# Mutations in a nanobody against a DinB family protein

The target was a DinB family protein from a Saprospiraceae bacterium.

Target sequence: MHEKDQIIALLKNTVDGSPWYGKSISNTLRDVPIGKALLRLGGSYNIVELVHHMLAWRRYGIRILETGQHEEVPEHINFPTIEVMMMEEWDELILAFKETQEKLIETIEKNQRDLNASPDNKPYTYSQILRGVIHHDIYHTGQINLLTKFL

Starting nanobody, numbered sequentially along the chain: QVQLVESGGGLVQAGGSLRLSCAASRRIDSYMPVAWFRQAPGKEREFVAKIGVSGSTTTYGDSVKGRFTISRDKGKNTVYLQMDSLKPEDTAVYYCAASELVFSLEYPEDYDYWGQGTQVTVSS

A model of the two together, with the target as the first chain:
């Protein structure tokens, strides 16, 4: 199995499959009660901010694989402060996340770069970035599940 | 970097119609909210319309409601502004803009990426 096929399999299982460690991302987001999405546990990020943060880094993965060049994720995109959101905007955010899944898989499938190479003289490979996006998604999905449970 | 290119502007008589297009250079742009703004000479940029990722969530400025229609074709990475019943007051440079974030998006500072603009002139 080629490495890109392994990464695609992990993305599919983590987002839409039945991962052994807990809920998929899709099931997690579907199960968020909308009335909890803007609530905070102490000084935490809220669920909307966490989903935007995940989206930002998925888009980073897409862009760096497409261009080979590191582009900073601006602070207001990386760590947005979101206190107000219309009901329709929650649905639009979930759709945007799902669209990044399709785009990320497509970008990996069409990729002609050596995944063991490094972009833009960085000390990490494309493989490490893509697997890092998966790990990052799982990390924040755990935070979202915890917030949903205790808020 | 997202690049947005507007087209479809021109000169039209009052009561006429124009269709503006906003084409994105990268497919990732089809996953962002998009808005049109306009700027008449000597005035501030004015919100015209916005469309969500799905294409079904739309909002219009009061001055264009009922006359303009925003739509999107995600397969072509393009957002359209159909402008009907045009008035001389609609004369402006029209800009499309996109945001990476989903929240209230009627203010220019909410947008991360901008096109260069296309001129619309409506004669009496």
């Amino acid at each position: 199995m080629h490495e890109k096929d392994q990464i695609i399999a992990l993305l599919k299982n983590t987002v839409d499959g039945s991962p052994w460690y807990g809920k998929s991302i899709s099931n997690t987001l579907r199960d968020v009660p909308i009335g909890k999405a803007l609530l905070r546990l102490g000084g935490s990020y809220n669920i909307v901010e966490l989903v935007h943060h995940m989206l930002a880094w998925r888009r980073y993965g897409i862009r760096i694989l497409e261009t080979g060049q590191h582009e900073e994720v601006p602070e207001h995109i990386n760590f947005p402060t979101i206190e107000v959101m219309m009901m329709e905007e929650w649905d639009e955010l979930i759709l945007a996340f799902k669209e990044t899944q399709e785009k990320l898989i497509e970008t990996i499938e069409k990729n002609q770069r050596d995944l063991n190479a490094s972009p833009d003289n960085k000390p990490y490979t494309y493989s490490q970035i893509l697997r890092g996006v998966i790990h990052h998604d799982i990390y924040h999905t755990g935070q979202i599940n915890l917030l949903t449970k205790f808020l | 970097q997202v690049q947005l290119v507007e087209s479809g502007g021109g000169l039209v008589q009052a009561g006429g119609s124009l269709r503006l297009s906003c084409a994105a250079s990268r497919r990732i742009d089809s996953y962002m909210p998009v808005a049109w703004f306009r700027q008449a000479p000597g005035k501030e940029r004015e919100f015209v319309a916005k469309i969500g990722v799905s294409g079904s969530t739309t909002t219009y400025g009061d001055s264009v409601k009922g006359r303009f229609t925003i739509s999107r074709d995600k397969g072509k990475n393009t957002v359209y502004l159909q402008m009907d019943s045009l008035k001389p007051e609609d004369t402006a440079v029209y800009y499309c803009a996109a945001s990476e974030l989903v929240f209230s998006l009627e203010y220019p500072e909410d947008y991360d990426y901008w096109g260069q603009g296309t001129q619309v002139t409506v004669s009496s």

All structures were predicted, and each effect reflects a computed assessment of the interface rather than a measurement.

## CDR1 and CDR3 at the edges of the site

The first mutant changed methionine 32 to leucine in CDR1 and serine 104 to arginine in CDR3. Met32 had grazed target Arg59 and Arg63, and Ser104 had grazed target Glu89. Predicted binding was improved, and this became the parent sequence. Leu32 remained peripheral, while Arg104 gained a backbone hydrogen bond to target Glu89. Binder Arg26 also moved its salt bridge from target Glu66 to Glu71. The new bond may have helped, but neither mutation was tested alone.

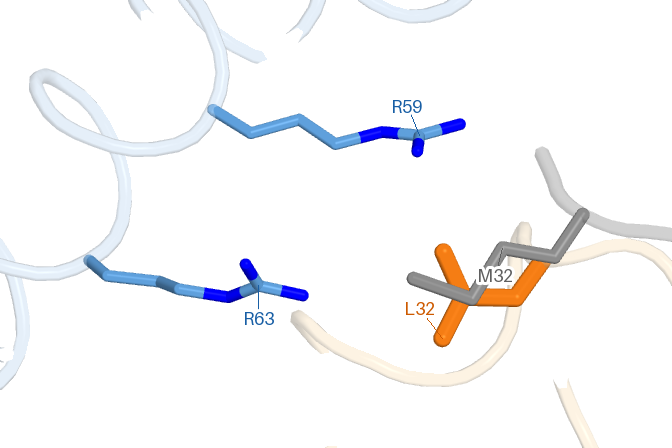
Methionine 32 to leucine near target Arg59 and Arg63, with the old side chain gray, the new one orange and target residues blue. Throughout, dashed lines are the polar contacts of just the one model drawn; the text follows the consensus of the predictions, so the two can differ.

Next came arginine 104 to lysine with aspartate 112 to leucine. Besides the bond at 104, the parent had Asp112 hydrogen bonded to target His76 and resting on Ile77. The modelled interaction got weaker, so the parent was kept. Both new residues made only glancing contact, and binder Glu100 lost its salt bridge to target Arg59. Added packing elsewhere in CDR3 apparently could not replace these polar contacts.

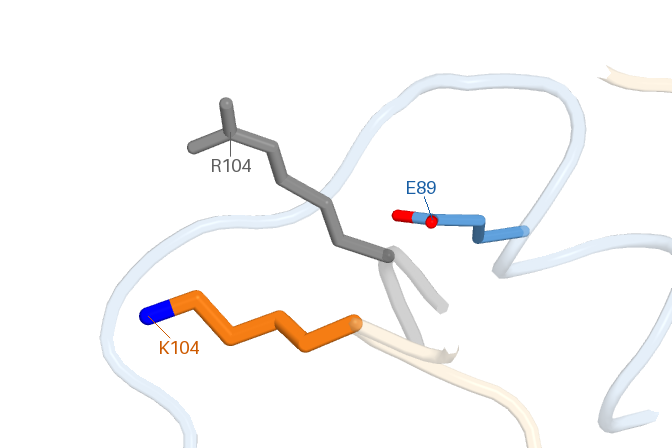
Arginine 104 to lysine beside target Glu89.

## CDR2, CDR3 and the target helices

Arginine 26 to lysine was paired with threonine 57 to isoleucine in CDR2. Arg26 had bridged to target Glu71, close to the like-charged Arg63, and Thr57 had hydrogen bonded to target Glu92. The mutant ranked lower and was dropped. Lys26 found no steady partner, while Ile57 lay against target Glu88 and Glu92 without a hydroxyl to bond with. Either loss could have mattered.

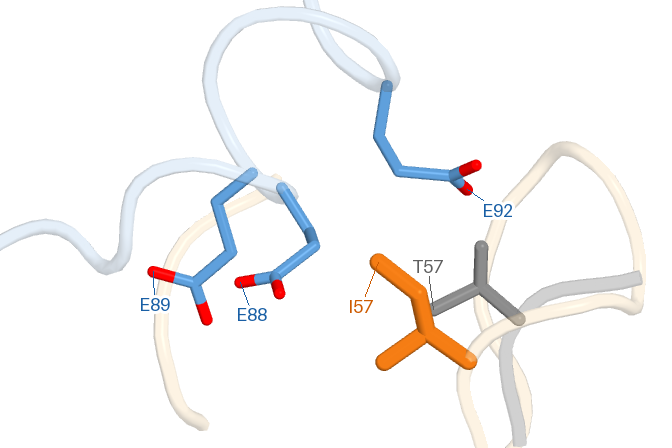
Threonine 57 to isoleucine near target Glu88, Glu89 and Glu92.

Another mutant combined leucine 32 to arginine with leucine 101 to tryptophan. Leu32 had skimmed target Arg59 and Arg63, and Leu101 had nestled against target His52 and Pro80. By the model, this sequence was far less likely to bind, and it was discarded. No reliable pose emerged. Charge repulsion at 32 and crowding at 101 were plausible causes.

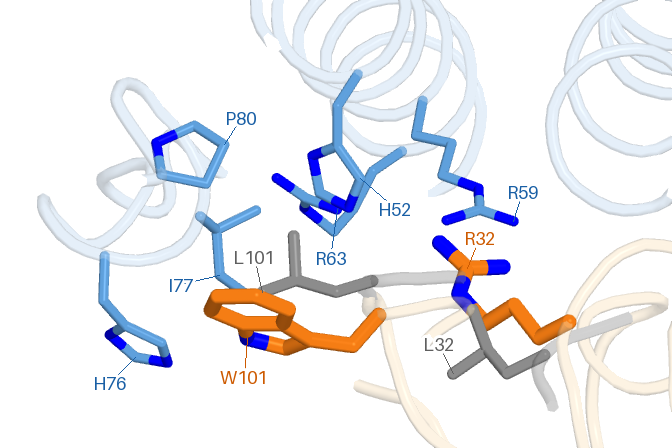
Leucine 101 to tryptophan and leucine 32 to arginine, with target His52, Arg59, Arg63 and Pro80.

Arginine 26 to tyrosine, leucine 32 to glutamine, valine 53 to phenylalanine and valine 102 to serine were made together. Arg26 had paired with target Glu71, and Leu32 was marginal. Val53 had touched target Ala96 and Glu99, and Val102 had touched target Glu92 and Leu93; their backbones bonded to target Glu92 and His52, respectively. Predicted binding was much weaker, leaving the parent in place. The model could not place this mutant confidently. A bulky ring at 53 or lost nonpolar surface at 102 might have spoiled the fit.

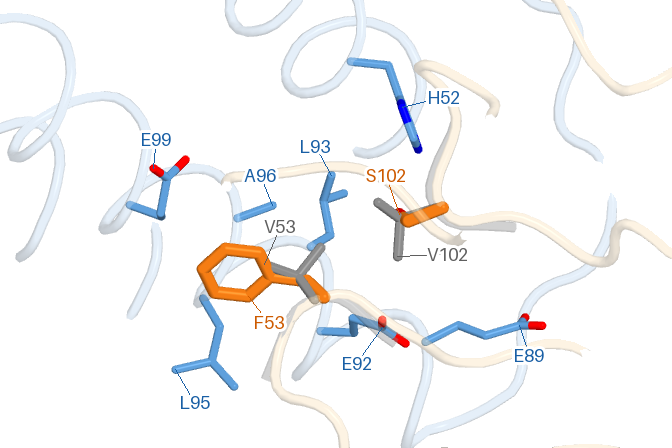
Valine 53 to phenylalanine and valine 102 to serine, with target His52, Glu92, Leu93 and Ala96.

Tyrosine 31 to phenylalanine accompanied glutamate 100 to leucine. Tyr31 had leaned on target Glu99, and Glu100 had formed salt bridges with target Arg59 and Arg63. Predicted binding was reduced, and neither mutation was kept. Phe31 still met target Glu99. Leu100 preserved a backbone bond to target Arg59 and contact with Ile77, but could not pair with the arginines, which was the likeliest cost.

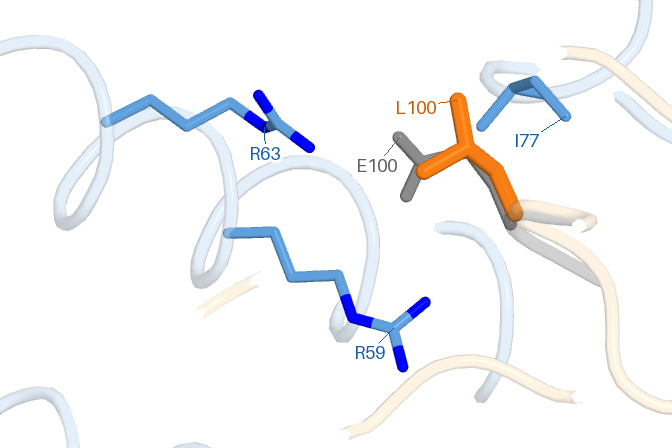
Glutamate 100 to leucine beside target Arg59, Arg63 and Ile77.

The same tyrosine 31 was changed to serine, along with valine 102 to isoleucine. Their side chains had rested on target Glu99 and on target Glu92 and Leu93, respectively. The modelled interaction got stronger, making this the parent sequence. Ser31 hydrogen bonded to target Glu99 and, through the backbone, to Arg59. Ile102 extended its packing to target Glu89. A smaller residue at 31 may have let CDR1 settle closer, although the two effects were not separated.

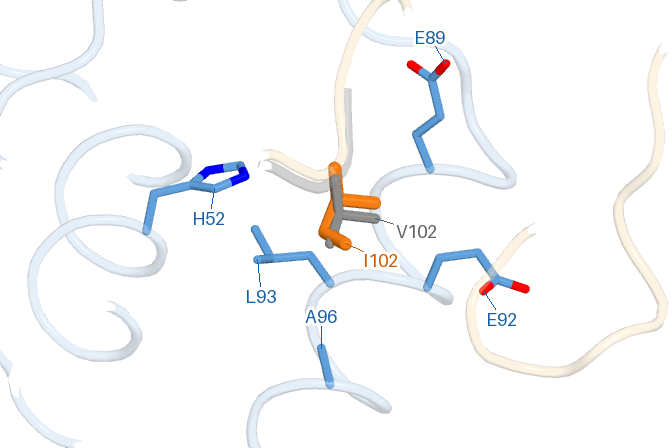
Valine 102 to isoleucine among target His52, Glu89, Glu92 and Leu93.

Aspartate 29 to valine was then tried with threonine 57 to leucine. Asp29 had only brushed target Arg63, whereas Thr57 was bonded to target Glu92. This mutant ranked higher and replaced the parent. Leu57 covered target Glu88 and Glu92, and Val29 had no steady contact. Binder Arg27 and Ser31 gained hydrogen bonds to target Thr107 and Lys103, respectively. Isoleucine at 57 had touched the same glutamates in a lower-ranked mutant, so the gain may have come from leucine's shape or from a shift in CDR1.

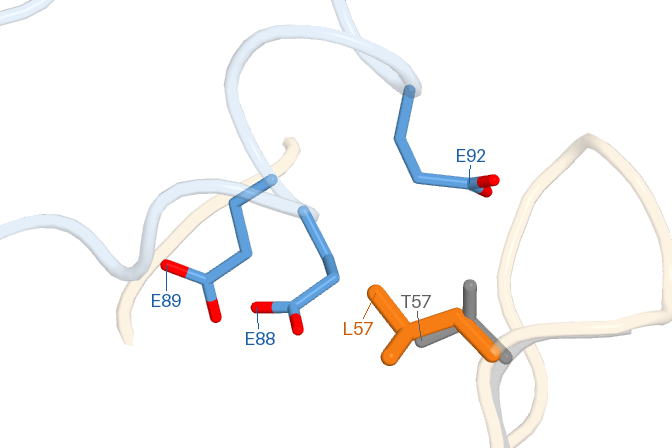
Threonine 57 to leucine near target Glu88, Glu89 and Glu92.

## Around target Ile82 and Lys103

The next mutant carried arginine 26 to asparagine, glutamate 100 to aspartate, leucine 101 to glutamine and phenylalanine 103 to tryptophan. Arg26 by then only grazed target Glu66 and Thr67, and Glu100 held target Arg59 and Arg63. Leu101 sat on target His52 and Pro80, and Phe103 on target Ile82, Val84 and Met85. It ranked far lower and was set aside. Asn26 bonded to target Glu66, and Asp100 kept the salt bridges. Gln101 moved to target Ile77, while Trp103 lay on target His52, Pro80 and Ile82. Losing the leucine's fit may have contributed, as may bonds lost in CDR1.

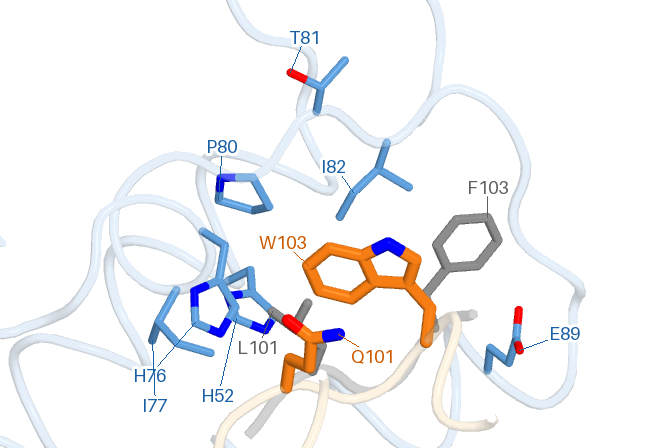
Phenylalanine 103 to tryptophan and leucine 101 to glutamine, with target His52, Ile77, Pro80 and Ile82.

Arginine 26 to lysine and arginine 27 to lysine were combined with serine 30 to aspartate and leucine 57 to isoleucine. Arg26 was peripheral, but Arg27 had engaged target Glu66, Lys103, Glu106 and Thr107. Ser30 had bonded to target Lys103, and Leu57 had covered target Glu88 and Glu92. Predicted binding was weaker, and the parent stood. Ile57 kept those contacts, but neither lysine held the target, and Asp30 merely skimmed target Glu99. Lysine probably could not reproduce the branching bonds of arginine's guanidinium group at 27.

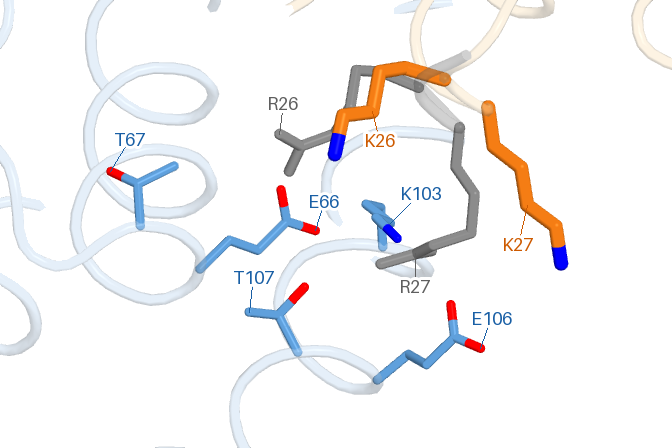
Arginine 27 to lysine and arginine 26 to lysine, with target Glu66, Lys103, Glu106 and Thr107.

Serine 30 to threonine and phenylalanine 103 to arginine followed, altering the residue bonded to target Lys103 and the ring on target Ile82, Val84 and Met85. Predicted binding was essentially unchanged, so the parent was retained. Thr30 kept the hydrogen bond, while Arg103 only brushed target Thr81 and Glu89. The ring's packing therefore seemed dispensable, unless other changes offset its loss.

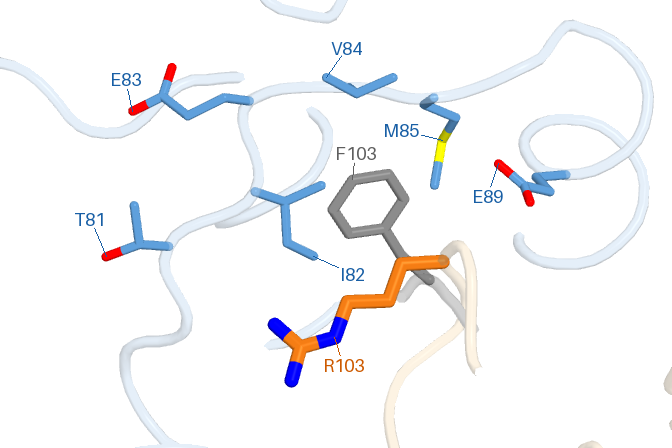
Phenylalanine 103 to arginine near target Thr81, Ile82, Val84, Met85 and Glu89.

Those two mutations were repeated with serine 31 to proline and valine 34 to methionine. Ser31 had bonded to target Glu99 and Lys103, and Val34 had no steady target contact. Predicted binding was stronger, and all four were carried forward. Pro31 rested on target Glu99, and Thr30 now bonded to target Arg59 while touching Thr100 and Lys103. Binder Val29 reached target Arg59, and binder Arg27 traded its earlier salt bridges for one with target Glu71. Comparison with the preceding mutant pointed to Pro31, Met34 or both. Proline may have stiffened CDR1 in a suitable shape, whereas Met34, still away from the target, could only have acted indirectly.

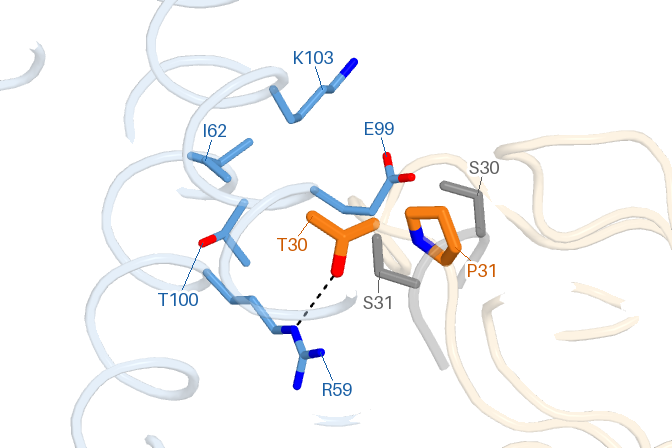
Serine 30 to threonine and serine 31 to proline near target Arg59, Glu99, Thr100 and Lys103, with the old binder laid onto the new pose.

## The helix faces at target Glu92 and Thr100

Serine 56 to threonine was made with isoleucine 102 to valine. Ser56 had no steady contact, while Ile102 touched target Glu89, Glu92 and Leu93 and bonded through the backbone to His52. The mutant ranked about level with the parent, which was kept. Thr56 stayed clear of the target and Val102 preserved those contacts, suggesting that either branched side chain sufficed.

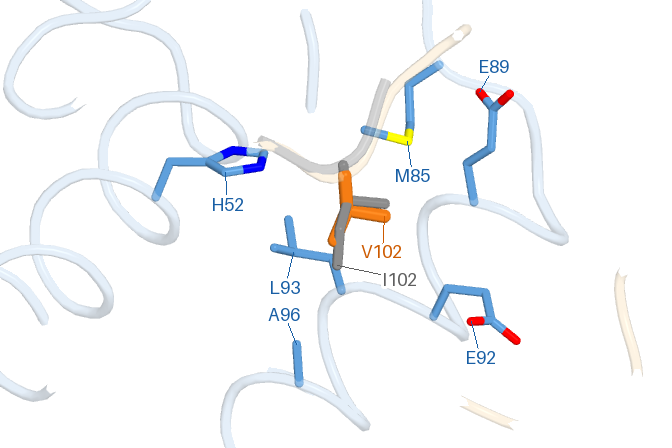
Isoleucine 102 to valine among target His52, Glu89, Glu92 and Leu93.

Threonine 30 to glutamine was paired with valine 53 to isoleucine. Thr30 had bonded to target Arg59 and touched Thr100 and Lys103; Val53 had touched target Leu95. The model judged this mutant less likely to bind, and it was not kept. Gln30 exchanged the bond to target Arg59 for one to the backbone of target Thr100, and Ile53 spread onto target Glu92 and Ala96. The longer side chains may have fitted less well despite their added contacts.

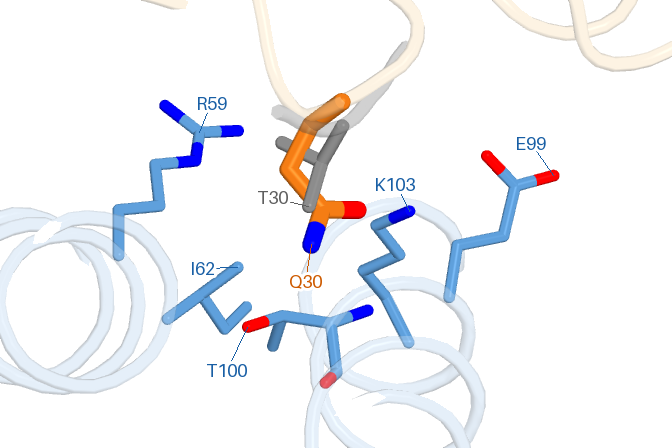
Threonine 30 to glutamine near target Arg59, Thr100 and Lys103.

Glycine 52 to glutamate, serine 54 to valine, isoleucine 102 to asparagine and arginine 103 to aspartate were also combined. Gly52 had grazed target Glu92, and Ser54 had hydrogen bonded to it. Ile102 had lain on target Glu89, Glu92 and Leu93, with Arg103 at the rim near target Glu89. Predicted binding was sharply reduced, and the parent remained. There was no dependable pose to inspect. New acids near the target's glutamates, the missing hydroxyl and a polar residue at 102 could each have contributed.

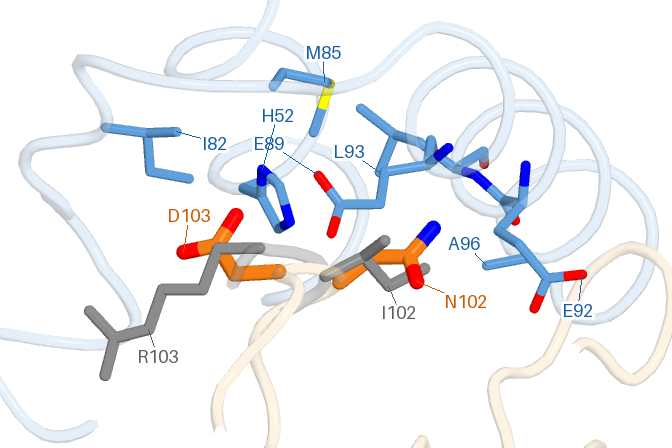
Isoleucine 102 to asparagine and arginine 103 to aspartate near target Glu89, Glu92 and Leu93, with the mutant laid onto the earlier design's pose.

## What the predictions favor

The best design was the mutant that introduced Pro31 and Met34. It ranked far above the start, with a confidently predicted interface.

Final sequence: QVQLVESGGGLVQAGGSLRLSCAASRRIVTPLPMAWFRQAPGKEREFVAKIGVSGSLTTYGDSVKGRFTISRDKGKNTVYLQMDSLKPEDTAVYYCAASELIRRLEYPEDYDYWGQGTQVTVSS

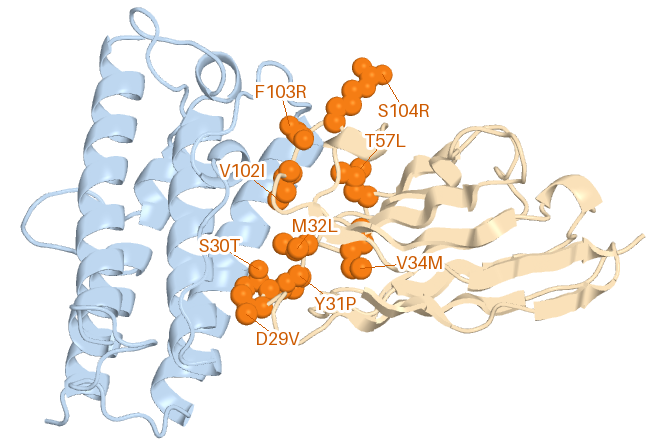
The final complex, with the target pale blue, the binder pale orange and side chains that differ from the start as orange spheres.

In CDR3, the predictions favored an acid at 100 facing target Arg59 and Arg63, leucine at 101 against target His52 and Pro80, and valine or isoleucine at 102 on target Glu92 and Leu93. Binder Asp112 supplied a hydrogen bond to target His76, while position 103 tolerated phenylalanine or arginine.

In CDR1, they favored arginine at 27 within reach of the target's glutamates and a compact Val29, Thr30 and Pro31 against the helices bearing target Arg59 and Glu99. In CDR2, they favored valine at 53, a serine hydroxyl at 54 for target Glu92, and leucine at 57 over target Glu88 and Glu92.

Since mutations always came in groups, the warnings were tentative. The predictions argued against removing the acid at 100 or 112, substituting lysine for the contacting arginines, enlarging 53 or 101, making 101 or 102 polar, and placing like charges beside target Arg59 or Glu92.